A loop glycine, leaving the backbone open between larger side chains, was the most distinctive residue of the site on this target, a LuxR family transcriptional regulator from Pseudomonas.

Target sequence: MIKFKGLQGTKGVLADQELRTALAICSGLANKEVARALECAPGTVKKTVERIFFKLGVSSRAALVAEAFRRGLISFAYTAPASPDPHHRNNKDQHAGVLIA

Starting minibinder, 91 residues: SEEDFYDPFYTPEELGEFLLFILELFLFYLERAARRGPGGEEARRLRRFLERAMRRLRRAIRRGEVTGRVLREHREAIAEVHLRMGRIMAQ

Here is the predicted structure of the unmutated complex.
Amino acid sequence: MIKFKGLQGTKGVLADQELRTALAICSGLANKEVARALECAPGTVKKTVERIFFKLGVSSRAALVAEAFRRGLISFAYTAPASPDPHHRNNKDQHAGVLIA
Amino acid sequence: SEEDFYDPFYTPEELGEFLLFILELFLFYLERAARRGPGGEEARRLRRFLERAMRRLRRAIRRGEVTGRVLREHREAIAEVHLRMGRIMAQ
């Protein structure tokens, strides 16, 4: 199980890097933004996306997202607050939302 | 350039449509979750949030005004939906 902000992905069908890439795509990121988030080259992201397309039998980002959710490969993750955050007004990345392998 | 961001057929408009598709998919899952659980008020607030975001994005796509700011704002909206959806579905 790999988590990415409010999403989670089940290991097995996709390799770990492919699953992280799919999670980022389901969050609306383009390839360059995925590369930045995963700290890899943009060309690596393109190759990874092509492998995901092949494994899921899809040919578009939209189909990738729909299929990932339909199969249950990716789903919404529950994250219970450990304690109330002290009045964060801008807190985009102050949750423990970073990918954890 | 910005072409390095996109696959061969991804223009800013196509990326906008991709984000719109994601929001529409999340609305579908929200309505299924709302039918099964007691999170009615939170689900209704999130549905209104989604519907407003989708209307804004549809307008930008229709007008050819899908800018980097529009894309960033709607990616942030998607992140908000992820977190709130997770809470709704856990209840």

That glycine, target G28, lay beside a largely nonpolar surface that included A62, V65, F69 and F76, with charged residues such as E33 and R61 nearby. The binder faced the site with helices 1 and 3 and its N-terminal loop. Each candidate was built from the best design up to that point, termed the reference, and compared with it. All mutations were in the binder. Structures and effects on binding were both assessed computationally, and neither was measured.

## Candidate 1: R75G+L83R

In helix 3, binder R75 lay against target G28 and L29 and formed a salt bridge with E33, whereas binder L83 had no consistent contact. Predicted binding was much weaker after the double mutation, and no reliable complex emerged. Losing the salt bridge and placing glycine in a helix were plausible causes, although the two mutations were not separated.

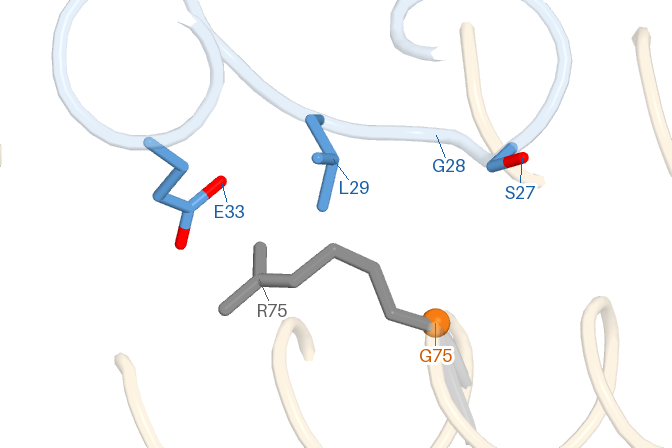
R75G near target S27, G28, L29 and E33, with the old side chain gray, the new one orange and target residues blue. The close-ups each come from a single predicted structure, whose polar contacts are dashed; the text follows the consensus of the predictions, so the two can differ.

## Candidate 2: M89W

Binder M89, near the end of helix 3, rested on target F76. Tryptophan left predicted binding essentially unchanged and was not kept. It met the same phenylalanine, suggesting that the extra bulk was accommodated but found nothing further to engage.

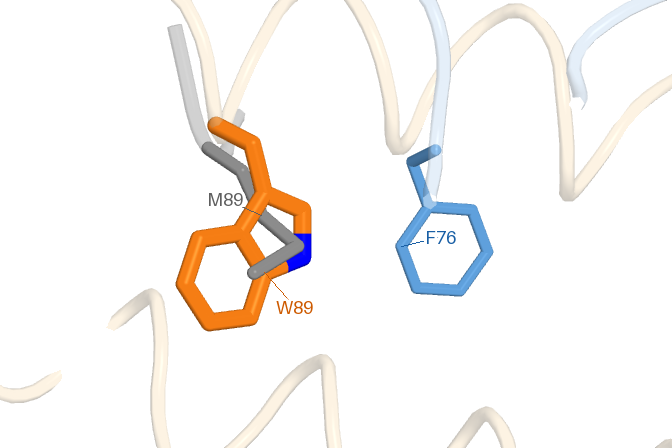
M89W beside target F76.

## Candidate 3: Y29N

The ring of binder Y29, in helix 1, contacted target F69 and F76. With asparagine in its place, predicted binding was weaker. N29 made no persistent contact, probably because a short polar side chain could not reach or cover this aromatic patch.

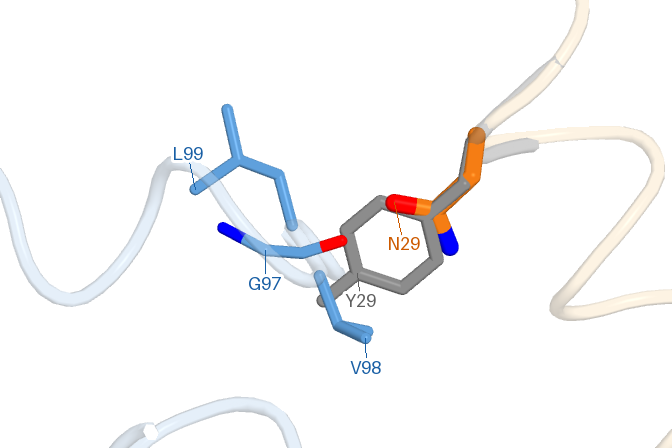
Y29N with target G97, V98 and L99.

## Candidate 4: F18E

Binder F18 projected from helix 1 into a pocket lined by target I25, G28, R61, A62 and V65. Glutamate weakened predicted binding. E18 retained only R61, now through a salt bridge, while binder I22 gained contact with target V65. The charge pair apparently did not repay the lost nonpolar packing.

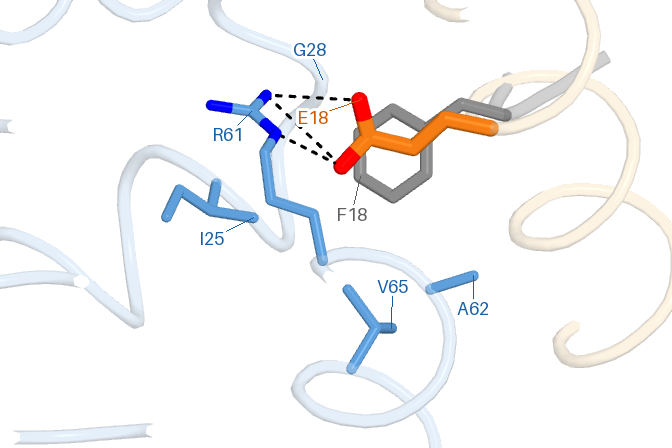
F18E among target I25, G28, R61, A62 and V65.

## Candidate 5: F18M

The same phenylalanine, seated between target G28 and the helix bearing R61 and V65, was changed to methionine. The result was far weaker predicted binding. The binder could not be placed with confidence, so contacts did not explain why methionine fared worse than glutamate. Hydrophobicity alone seemed insufficient here.

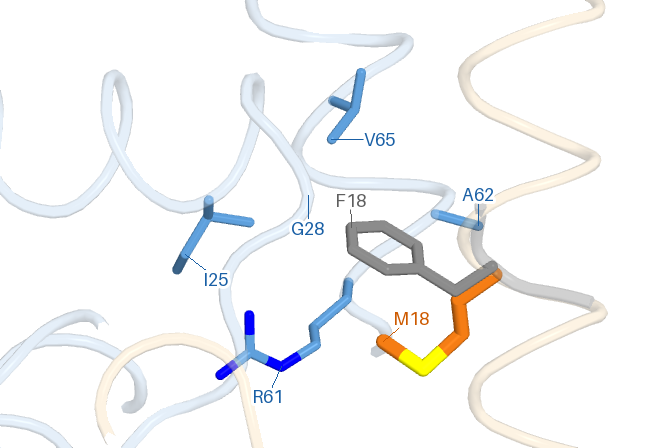
F18M overlaid on the reference pose, with target I25, G28, R61, A62 and V65.

## Candidate 6: F21W

One turn along helix 1, binder F21 covered target A62 and A66. Predicted binding became weaker with tryptophan. W21 kept A62 but lost A66, suggesting that the larger ring fitted less well over the two small alanines.

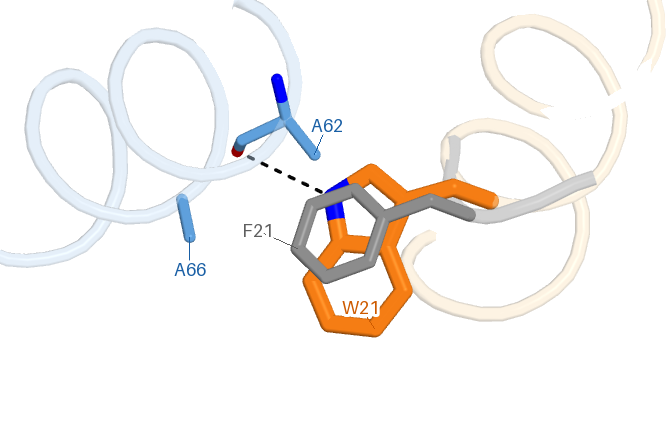
F21W beside target A62 and A66.

## Candidate 7: F18Y+Y29N

This candidate added a hydroxyl to binder F18, in the pocket by target G28, and removed the binder Y29 ring from target F69 and F76. Binding was predicted to be much weaker, and the docking was uncertain. Because Y29N alone had cost less, F18Y probably added to the loss, perhaps by forcing a polar group into nonpolar surroundings.

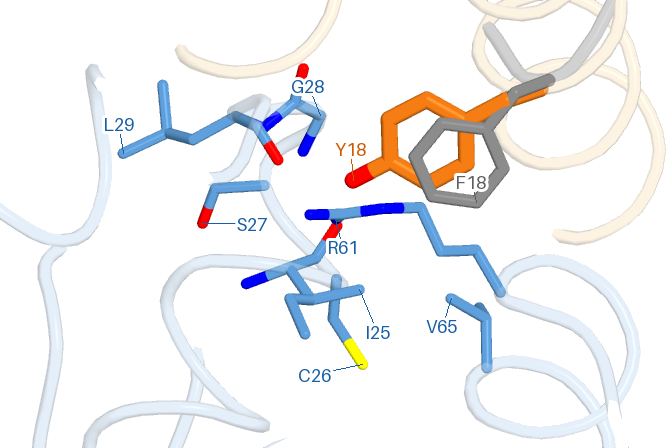
F18Y overlaid on the reference pose, with target residues including I25, G28, R61 and V65.

## Candidate 8: F21L

Leucine replaced binder F21 over target A62 and A66. This gave weaker predicted binding. L21 only grazed A62, and a salt bridge gained between binder D4 and target R36 did not compensate. Together with F21W, the result suggested that the alanine surface suited a flat ring of phenylalanine's size.

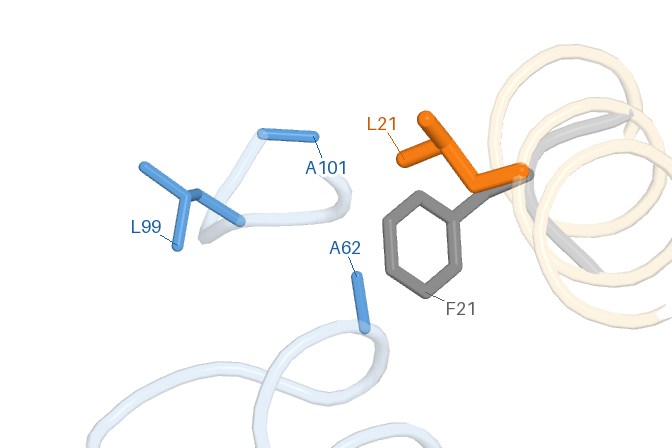
F21L with target A62, L99 and A101.

## Candidate 9: L19A+M85V

Two binder side chains were shortened: L19, which met target G28 from helix 1, and M85, which met target F76 from helix 3. Predicted binding weakened sharply. A19 lost its contact, V85 still reached F76, and binder F21 picked up target V65. Uncovering the glycine was a likely cause, but a contribution from M85V could not be excluded.

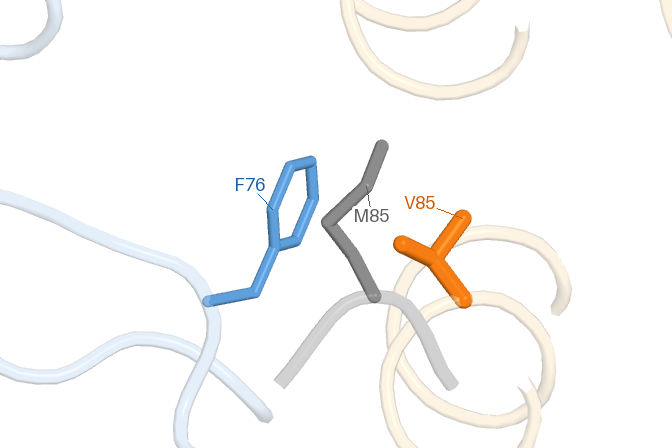
M85V beside target F76.

## Candidate 10: D7S+Y29E

Binder D7, in the N-terminal loop, lightly touched target N31 and R61, while binder Y29 lay on target F69 and F76. The pair of mutations made predicted binding far weaker, leaving no dependable structure to inspect. A carboxylate may have been poorly suited to the aromatic patch, though the loop change could also have mattered.

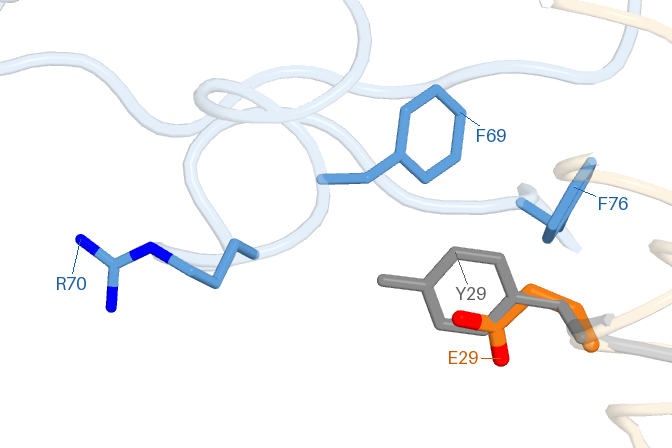
Y29E overlaid on the reference pose, with target F69, R70 and F76.

## Candidate 11: P38L+E76A

Neither binder P38, in a loop, nor E76, in helix 3, made sustained contact with the target. Predicted binding was stronger, and this candidate became the reference. L38 and A76 were equally uninvolved, so contacts did not account for the gain. An effect on the binder's own fold was possible, from either mutation or both.

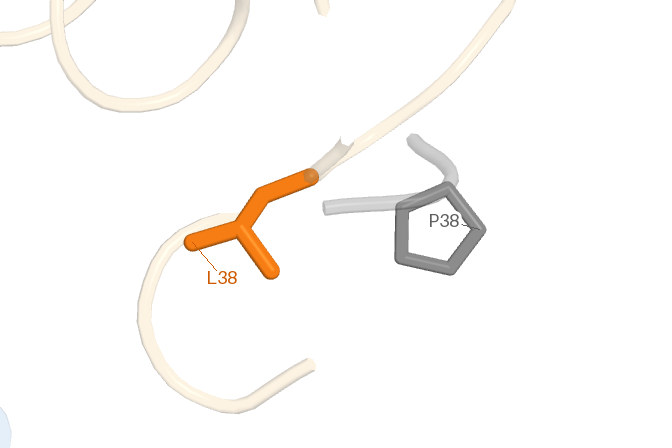
P38L, with no target residue near enough to be drawn.

## Candidate 12: D4E+L25V

In the new reference, binder loop residue D4 formed a salt bridge with target R36, and L25 of helix 1 leaned on target V65. These conservative mutations led to weaker predicted binding. The binder shifted, E4 lost the bridge, and V25 contacted target F69 instead, with binder I22 meeting V65. Side-chain length may have mattered at either position.

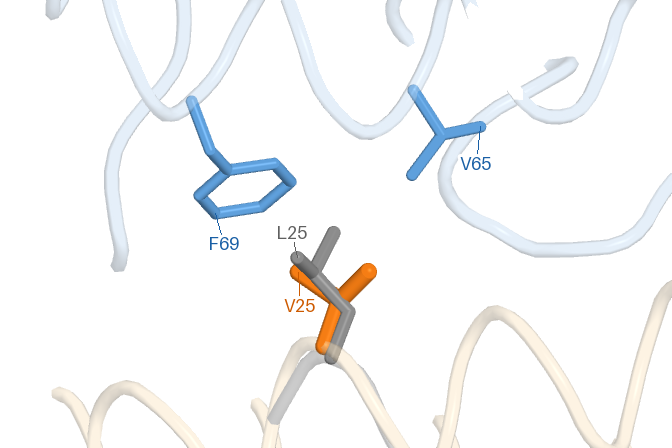
L25V with target V65 and F69.

## Candidate 13: H82I

Binder H82, in helix 3, hydrogen-bonded to the backbone of target K5 and sat against G6, L7 and S27. Isoleucine made predicted binding much stronger and was carried forward with P38L+E76A. I82 gave up the hydrogen bond, kept the other contacts and also reached target F76. A branched nonpolar side chain probably suited the space by L7 and F76 better than a polar ring, which is costly to strip of water.

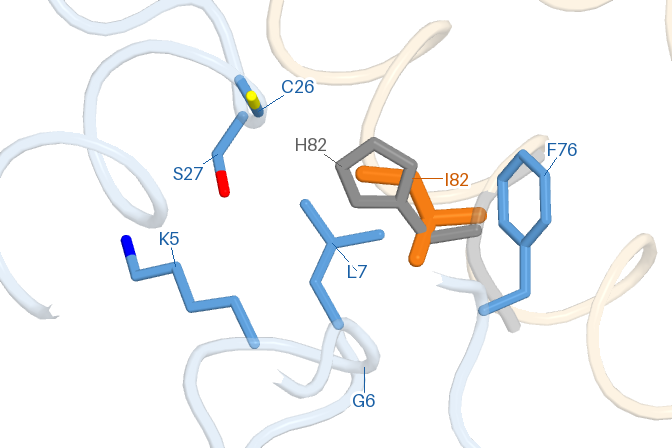
H82I among target K5, G6, L7, C26, S27 and F76.

## Candidate 14: A90M

At the tip of helix 3, binder A90 touched target Y78. Methionine made no appreciable difference to predicted binding, and alanine was retained. M90 contacted only the same tyrosine, so its added length presumably buried little more surface.

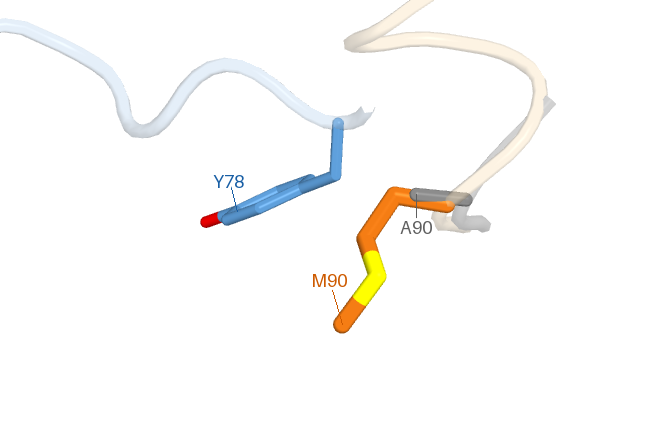
A90M beside target Y78.

## Candidate 15: F9S

Binder F9 reached from the N-terminal loop to target N31 and K46. Predicted binding was similar with serine, and the reference stood. The binder moved, and S9 merely brushed N31. The ring's contacts with these polar residues seemed to contribute little.

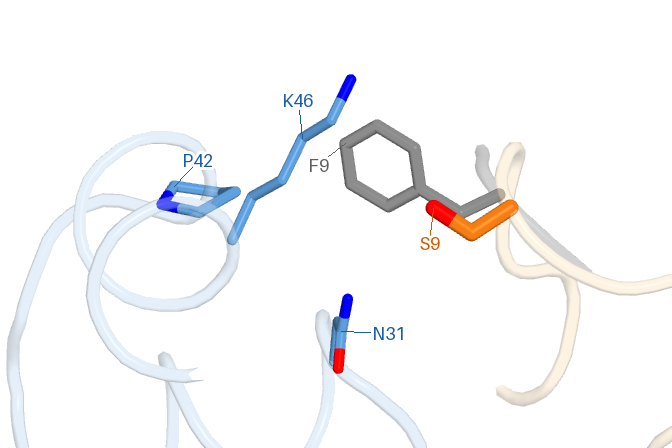
F9S with target N31, P42 and K46.

## Candidate 16: F18L+A90L

Leucine replaced both binder F18, in the pocket between target I25 and V65, and binder A90, beside target Y78. Much weaker predicted binding followed, without a trustworthy placement. Since position 90 had tolerated methionine and every earlier F18 variant had lost ground, removal of the ring was the likelier cause, though it was not isolated.

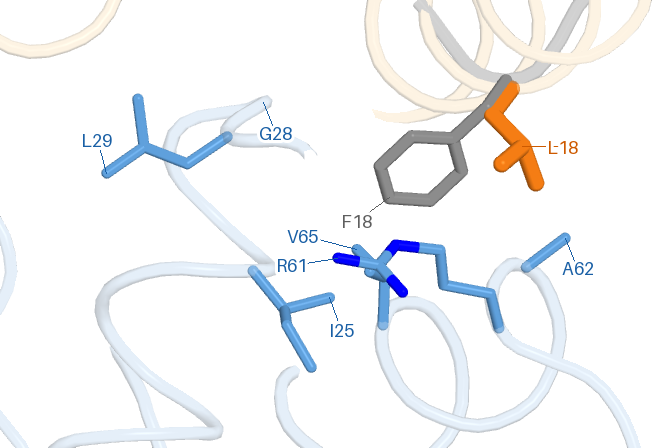
F18L overlaid on the reference pose, with target I25, G28, L29, R61, A62 and V65.

## Candidate 17: Y6E+I22L

Binder loop residue Y6 skimmed target K32, and I22 of helix 1 made glancing contact with target I25, C26, G28 and V65. Predicted binding held about level, and neither mutation was adopted. E6 remained marginal to K32, L22 settled against V65, and binder F21 exchanged target A66 for V65. The repacking appeared to be an even trade.

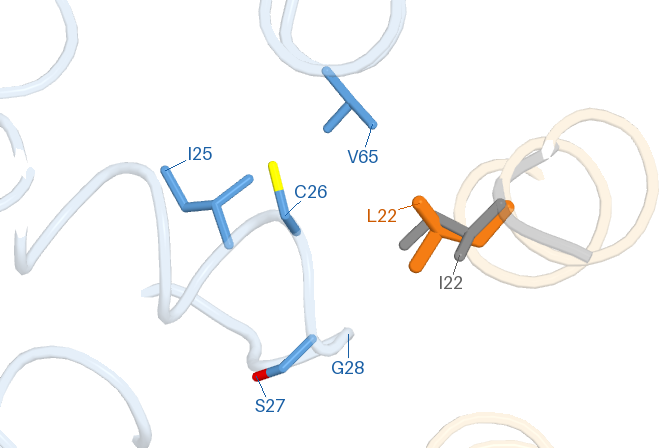
I22L with target I25, C26, S27, G28 and V65.

## Candidate 18: D7V

In the current reference, binder loop residue D7 lay against target A30 and N31 and hydrogen-bonded to the backbone of N31 and K32. With valine, predicted binding was far weaker. V7 made no lasting contact and the binder shifted, separating its F9, L15 and F18 from target K46, A30 and I25, respectively. The aspartate probably anchored the loop through hydrogen bonds that a valine side chain could not form.

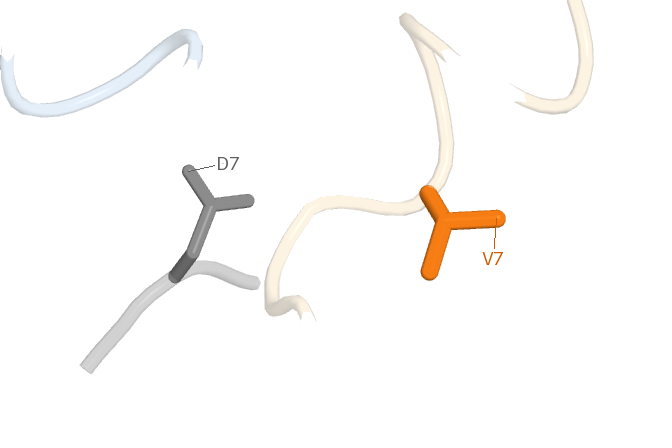
D7V, with no target residue within drawing range.

## The best design and the target's preferences

Candidate 13, carrying P38L+E76A+H82I, ranked highest, with much stronger predicted binding than the starting design and a confidently modelled interface.

Final sequence: SEEDFYDPFYTPEELGEFLLFILELFLFYLERAARRGLGGEEARRLRRFLERAMRRLRRAIRRGEVTGRVLREHRAAIAEVILRMGRIMAQ

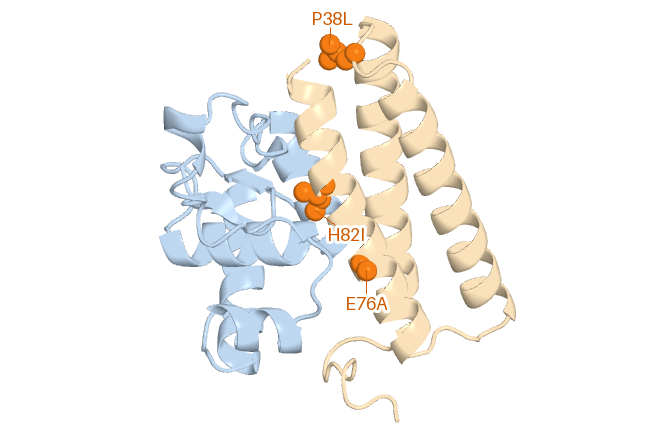
The final complex, with the target pale blue, the binder pale orange and side chains differing from the start as orange spheres.

The predictions favored a nonpolar core of closely matched shape. On binder helix 1, this meant phenylalanine at 18 in the pocket by target G28, phenylalanine at 21 over target A62 and A66, and tyrosine at 29 against target F69. On helix 3, it meant isoleucine at 82 beside target L7 and F76. Paired mutations gave less direct support for leucines at 19 and 25.

Around that core, the predictions favored aspartate at binder position 7 for the backbone of target N31 and K32, and probably arginine at 75 for target E33. Extra bulk at binder positions 89 and 90 brought no advantage, and the ring at 9 was dispensable. The changes to avoid were replacing F18, even with another hydrophobic residue, resizing F21, placing a short polar side chain at 29, and removing the hydrogen-bonding group at 7.